# Side-chain choices in a minibinder against acylphosphatase

This site on acylphosphatase asks a binder to handle several kinds of chemistry at once. A helix presents leucine and phenylalanine side chains, while nearby strands and loops mix hydrophobic groups with charges, mostly acidic, and with backbone that needs hydrogen-bond partners once water is displaced. All structures and outcomes here come from a predictive model, and no binding has been measured.

Target sequence: MSSLFKDFFNKGKDNESSGEVIYTNDPLEGTDTQKLRAEISGRVQGVGFRFTTKQAADELGVTGIVRNESDGTVYVEAQGSEEQLSRFVEALRKGPSPSANVDKVVVTYDENVEEKTNFSQAN

Starting minibinder, 79 residues: DDNTVWMTARLTKKPARASRVAGGYRLVVLFPKVEVGKEAEATLREVGAKAKETVRVRIEEVEKDADGKKARIKVRLLD

Modelled complex:
Amino acid sequence: MSSLFKDFFNKGKDNESSGEVIYTNDPLEGTDTQKLRAEISGRVQGVGFRFTTKQAADELGVTGIVRNESDGTVYVEAQGSEEQLSRFVEALRKGPSPSANVDKVVVTYDENVEEKTNFSQAN
Amino acid sequence: DDNTVWMTARLTKKPARASRVAGGYRLVVLFPKVEVGKEAEATLREVGAKAKETVRVRIEEVEKDADGKKARIKVRLLD
Repeated sequence: MSSLFKDFFNKGKDNESSGEVIYTNDPLEGTDTQKLRAEISGRVQGVGFRFTTKQAADELGVTGIVRNESDGTVYVEAQGSEEQLSRFVEALRKGPSPSANVDKVVVTYDENVEEKTNFSQAN
Repeated sequence: DDNTVWMTARLTKKPARASRVAGGYRLVVLFPKVEVGKEAEATLREVGAKAKETVRVRIEEVEKDADGKKARIKVRLLD
């Protein structure tokens, strides 16, 4: 068993308590700057989720947008390194607000996401 | 269990794509069919790195969503 797998089991095994993350595709090739869109479902509207998402993005150096959708989900677009975005998606999954309960985060890397210079709430 | 991990699988396209990103690592595996006992080769790498390793895995548990579009699967890493 490789040392990478031992390290993976030591670091990654214990984070199964909150929402699921589904990556629909792989990170964009040929670039260090990644772009993704995400759909977050659960008890995620009216609970401070967008505000705390912006705070997490700002701390991580991630730019983009967050907005509520009419179907009760939250939509995110984000830009950063794969490392920054990995940490940002983990923050979304855990639900940064004590009133939020995230069921699922569906993540798609997408080169067509518009680049932004900050992270903002878009509604 | 000691050598098992839960992954989330997208079932809407074949092959099914299962993934888990945790602890600074990305694990991905494609299954032609998501059933207990099926084996496949998984790819592991550090987030942000290009170097990859592979390991065989076997599905031990499957929990499908009500609509059949997604599943949680428990996989065992094989030697």

Each round makes one mutation in the current lead, the best design so far, which at first is the starting design.

## 1. D65Q

Binder D65 sits in a loop and forms a salt bridge with target K104. Versus the current lead, the D65Q variant is predicted to be the weaker binder. Q65 finds no lasting partner, and binder R72 stops resting against target E20. Losing the charge that pairs with the lysine is the likely cost, and D65 stays.

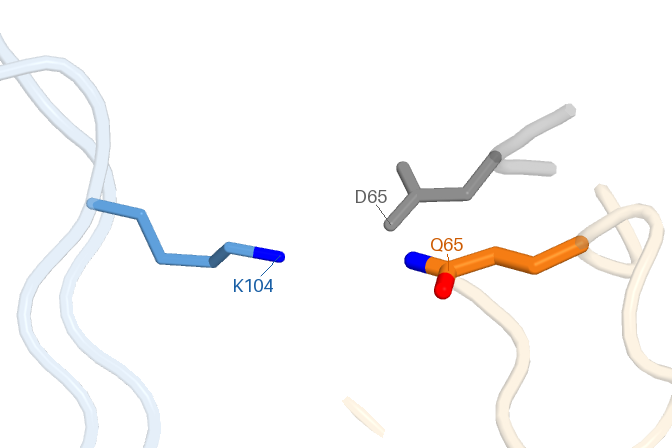
D65Q beside target K104, with the old side chain in gray, the new one in orange and target residues in blue. In every panel, a dashed line is a polar contact in that particular model; a bond that most other predictions lack is treated as absent in the text.

## 2. W6R

Binder W6, in strand 1, only grazes target E16. Per the model, binding after W6R moves neither up nor down, so the lead is unchanged. R6 makes no steady contact despite the nearby acid. Binder A22 gains contact with target F8, while binder D1 and R17 lose hydrogen bonds to the target, changes that may offset each other.

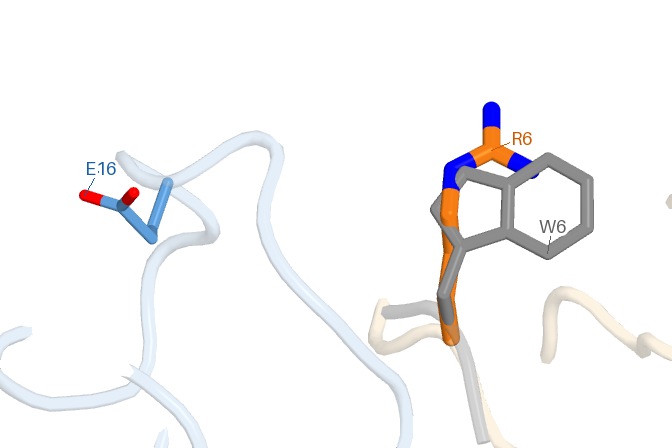
W6R beside target E16.

## 3. R17I

From strand 2, binder R17 hydrogen-bonds to the backbone of target Y23 and N25, lies against N25 and pairs with target D26. With R17I, the binder is expected to hold the target far less firmly. The variant cannot be placed on the target with confidence. Isoleucine offers neither charge nor side-chain hydrogen bonds, which probably leaves this polar loop unanchored. R17 is retained.

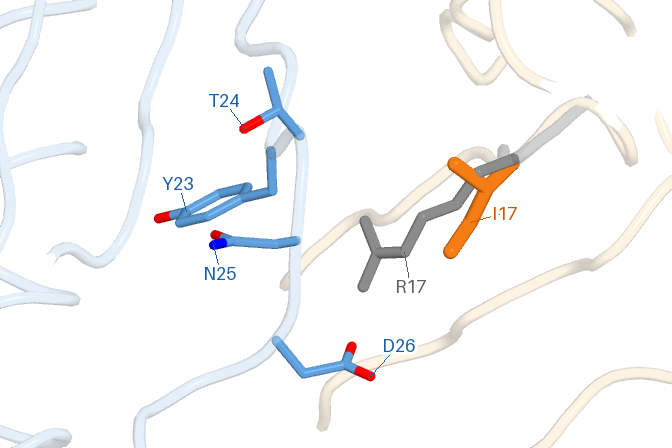
R17I laid onto the earlier design's pose, with target Y23, T24, N25 and D26.

## 4. T8S

Binder T8, in strand 1, rests against target I22. For this binder, T8S helps predicted binding and is carried forward. S8 still touches target I22, adds packing and a hydrogen bond with target E20, and bonds to the backbone of target V21. Removing threonine's methyl group may let the residue engage more of this target strand.

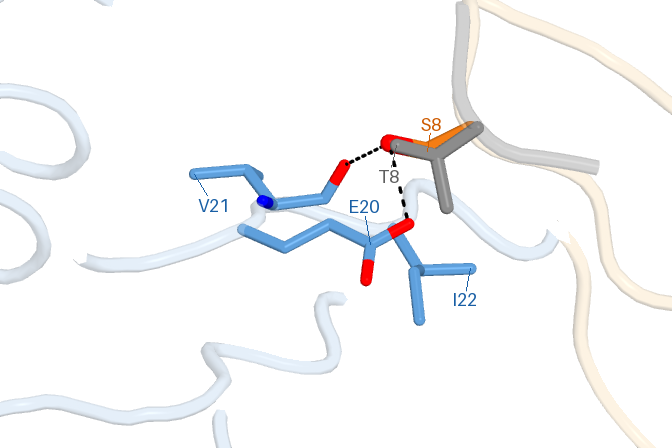
T8S with target E20, V21 and I22.

## 5. R10L

In the current lead, binder R10 of strand 1 lies against target T24. With R10L, modelled binding improves, and the mutation joins T8S in the lead. L10 touches the same threonine, so the contacts alone do not explain the gain. Leucine may supply similar packing without confining a long, flexible, charged side chain.

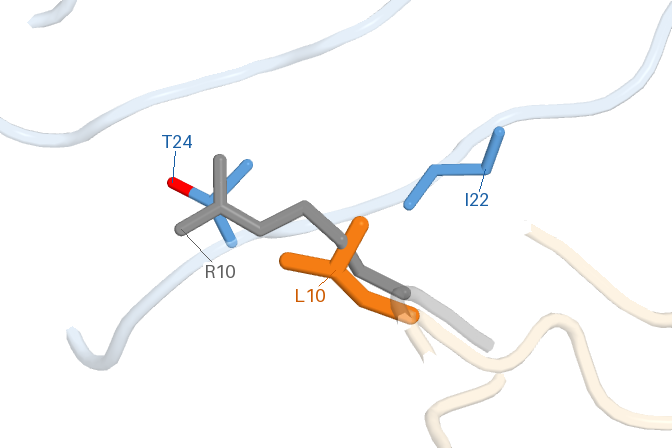
R10L with target I22 and T24.

## 6. S8Y

Binder S8 touches target E20 and I22 and hydrogen-bonds to E20 and the target's V21 backbone. Versus the current lead, the S8Y variant is predicted to bind about equally well, so S8 stays. Y8 gives up those hydrogen bonds but lies across target E20, V21 and I22, and binder S19 gains a bond to the backbone of target Y23. Small size is apparently not required: serine and tyrosine both reach target residues that threonine does not.

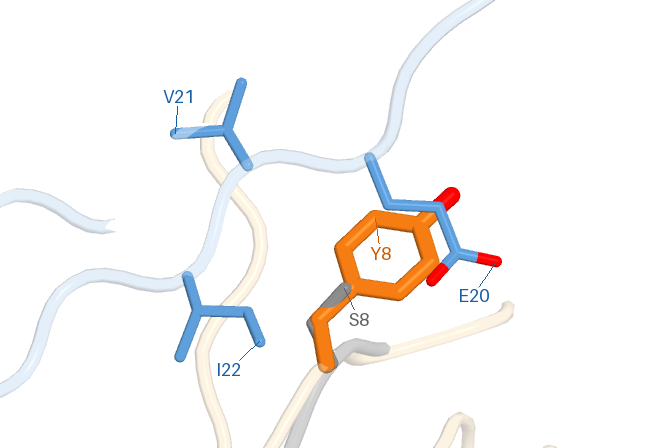
S8Y with target E20, V21 and I22.

## 7. V21R

Binder V21, in strand 2, sits against target Y23. Per the model, binding after V21R moves sharply downward, and valine is kept. R21 still touches Y23 and adds a salt bridge to target E82 and a hydrogen bond to target Y109. Binder R26 also gains a bridge to E82, but binder R45 loses its own, and binder S8 and K70 lose contacts too. The new arginine may be displacing interactions worth more than those it brings.

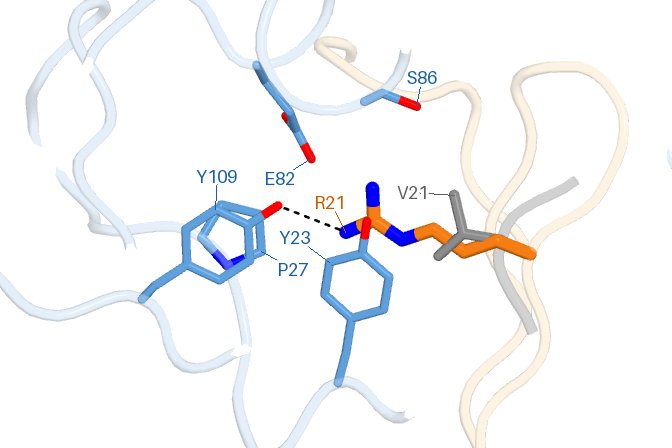
V21R with target Y23, P27, E82, S86 and Y109.

## 8. R45W

Binder R45, in strand 4, forms a salt bridge with E82 on a target helix. With R45W, the binder is predicted to hold the target much less firmly, and the lead stands. No reliable bound arrangement emerges, so the new contacts are unknown. Either the lost charge or the bulk of the indole ring could be responsible.

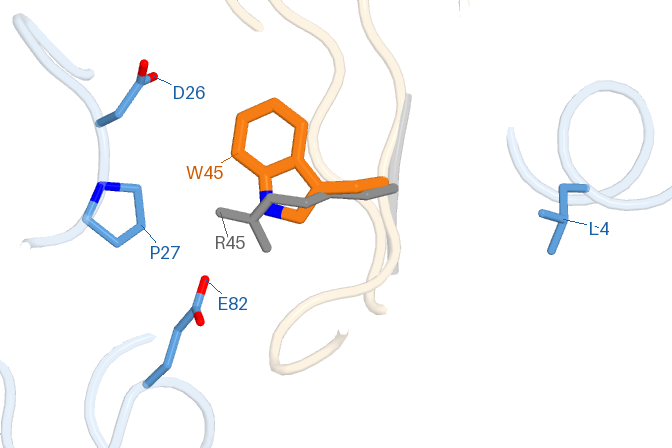
R45W with target L4, D26, P27 and E82.

## 9. R45I

The same binder arginine, paired with target E82, now becomes a smaller, branched hydrophobic residue. In the model, R45I strongly hinders binding, so R45 stays. Again the complex cannot be confidently placed. Since isoleucine generally suits strands and is much smaller than tryptophan, the missing salt bridge is the more plausible shared cause.

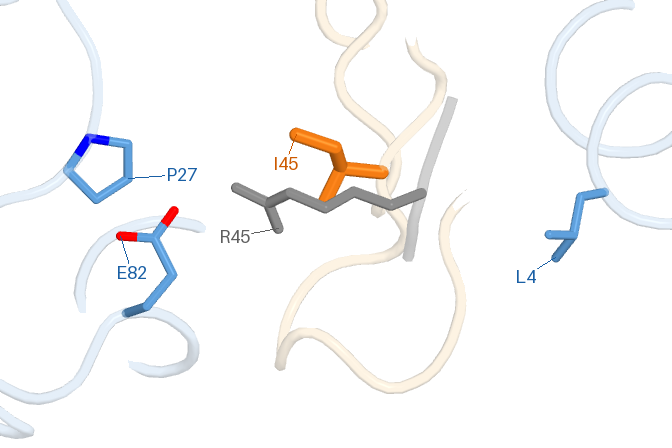
R45I with target L4, P27 and E82.

## 10. V55A

Binder V55, in strand 5, meets the ring of F5 in the target's phenylalanine-rich helix. With V55A, computed binding improves, and the mutation enters the lead. A55 still touches F5. Binder A22 gains contact with target F8, and binder R20 and R26 gain salt bridges to target D14 and E82, respectively. Meanwhile binder V5 lets go of target F8, and binder Y25 of target D7. The smaller side chain may allow the helix to settle more favorably against the binder's strands.

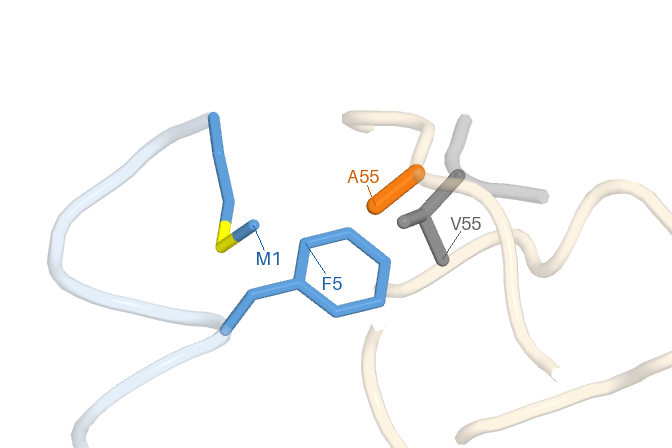
V55A with target M1 and F5.

## 11. T54S

Binder T54, also in strand 5, has only glancing contact with target F5. Versus the current lead, the T54S variant is expected to be about as good a binder, and it is not adopted. S54 is just as peripheral, which suggests that the methyl group contributes little to the interface here.

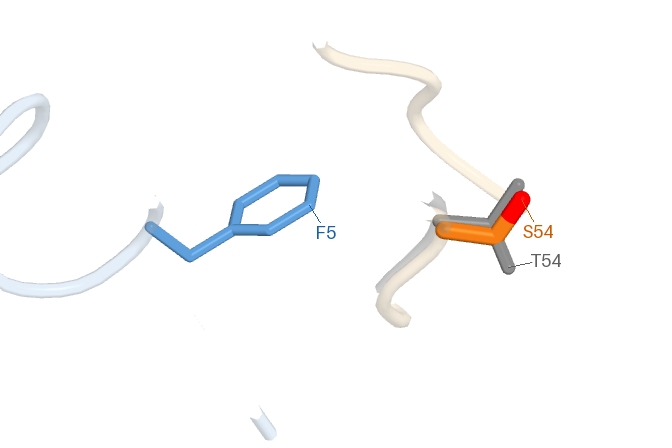
T54S beside target F5.

## 12. K70Y

Binder K70, in strand 6, lies against target I22 and K104. Per the model, binding after K70Y moves upward, making this variant the current lead. Y70 keeps both contacts and extends to target V106. The ring probably covers this hydrophobic patch better, and it also removes a positive charge from beside the target's lysine. This round cannot separate the two effects.

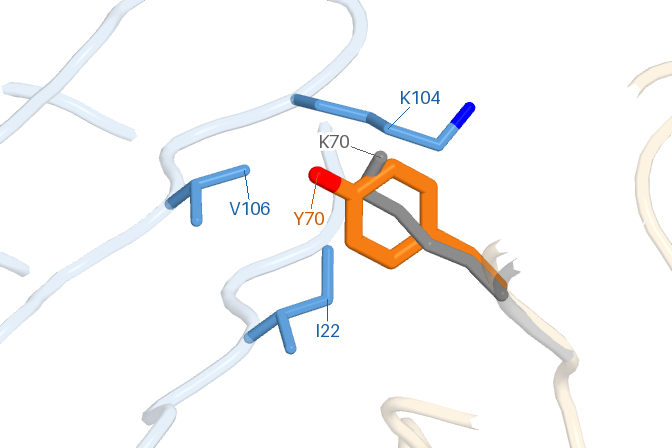
K70Y with target I22, K104 and V106.

## 13. S19R

Binder S19, in strand 2, just brushes target Y23. With S19R, the binder is predicted to hold the target less firmly, so serine remains. R19 lies along target Y23 and N25, bonds to their backbone and pairs with target D26. Binder R17, however, loses those same backbone bonds and its contact with target T24. Although binder W6 and R26 gain contacts, the two arginines appear to compete for one site.

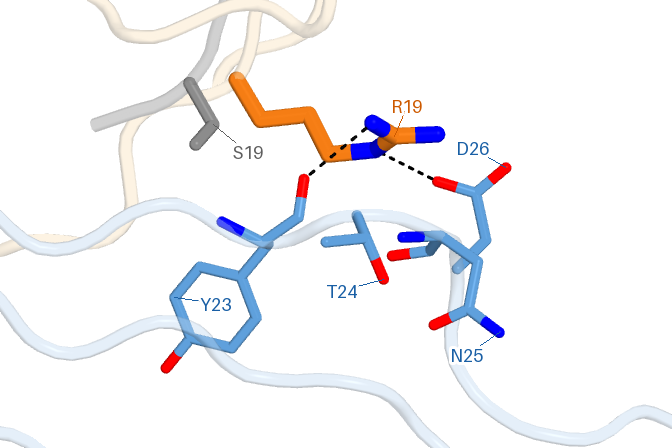
S19R with target Y23, T24, N25 and D26.

## 14. E53S

Binder E53, in strand 5, hydrogen-bonds to target S2 and touches target F5. For this binder, E53S is essentially neutral for predicted binding, and the lead is unchanged. S53 keeps the F5 contact without the hydrogen bond. That bond, near the end of the target chain, may be easily replaced by water.

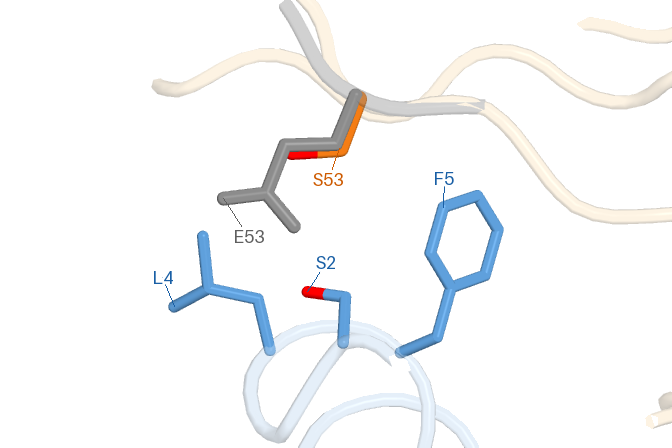
E53S with target S2, L4 and F5.

## 15. E53A

Binder E53, with its bond to target S2 and contact with target F5, now gives way to a nonpolar residue. With E53A, modelled binding holds steady, and E53 again stays. A53 also touches F5. Together with the serine result, this suggests that the carboxylate is dispensable and that a short side chain packs well enough.

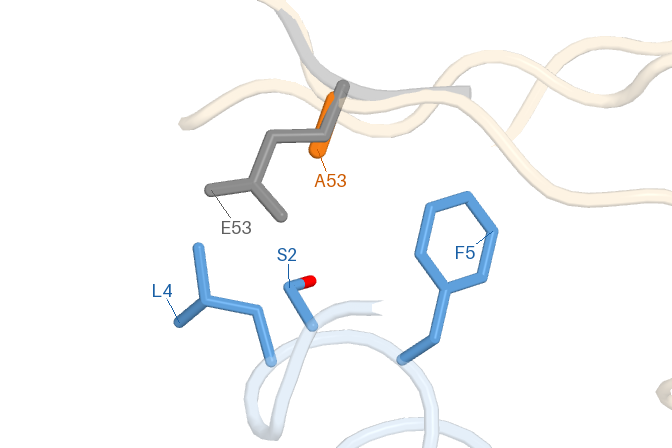
E53A with target S2, L4 and F5.

## 16. V47I

Binder V47 sits in a loop against target E82 and E83. Versus the current lead, the V47I variant is computed to bind about as well, so it is not carried forward. I47 touches the same glutamates, and the extra carbon seems to add little. Binder N3 gains hydrogen bonding to target N10, without evident net benefit.

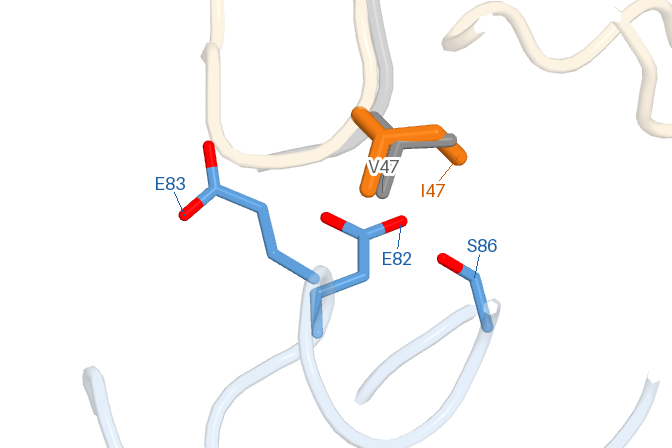
V47I with target E82, E83 and S86.

## 17. T43M

Binder T43, in strand 4, scarcely reaches target F5. Per the model, binding after T43M stays about level, and threonine is kept. M43 is no more engaged with F5 despite its length, so this position is probably poorly placed to add packing.

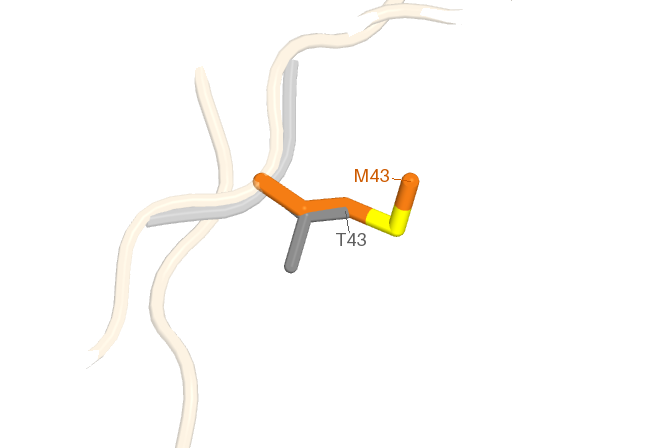
T43M, with no target residue close enough to be drawn.

## The final design

The best design of the series carries T8S/R10L/V55A/K70Y. It is predicted to bind far better than the starting design, and its interface is modelled with confidence.

Final sequence: DDNTVWMSALLTKKPARASRVAGGYRLVVLFPKVEVGKEAEATLREVGAKAKETARVRIEEVEKDADGKYARIKVRLLD

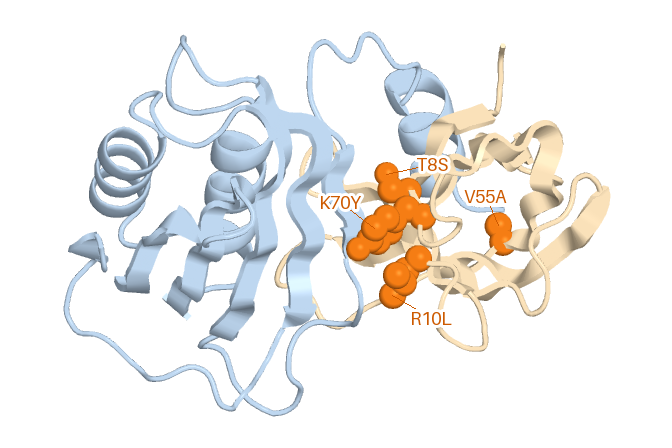
The final complex, with the target in pale blue, the binder in pale orange and the side chains that differ from the start as orange spheres.

## What this target wants from a binder

The predictions favor well-placed charges on the binder: R17 for target D26 and the neighboring backbone, R45 for target E82, and D65 for target K104. Along the target stretch from E20 to T24, they favor serine or tyrosine over threonine at binder position 8, and leucine over arginine at position 10. Tyrosine at binder position 70 suits the patch formed by target I22, K104 and V106.

Against the target's phenylalanine-rich helix, alanine is preferred to valine at binder position 55. Binder Y25, L27, L44 and L77 also cover this helix, though no round tests them. Binder positions 6, 43, 47, 53 and 54 tolerate the substitutions tried, with no predicted gain.

The predictions argue against hydrophobic replacements for binder R17 or R45, against neutralizing D65, and against adding arginine at binder positions 19 or 21. Even on an acidic surface, a new salt bridge can accompany weaker predicted binding when existing interactions give way to it.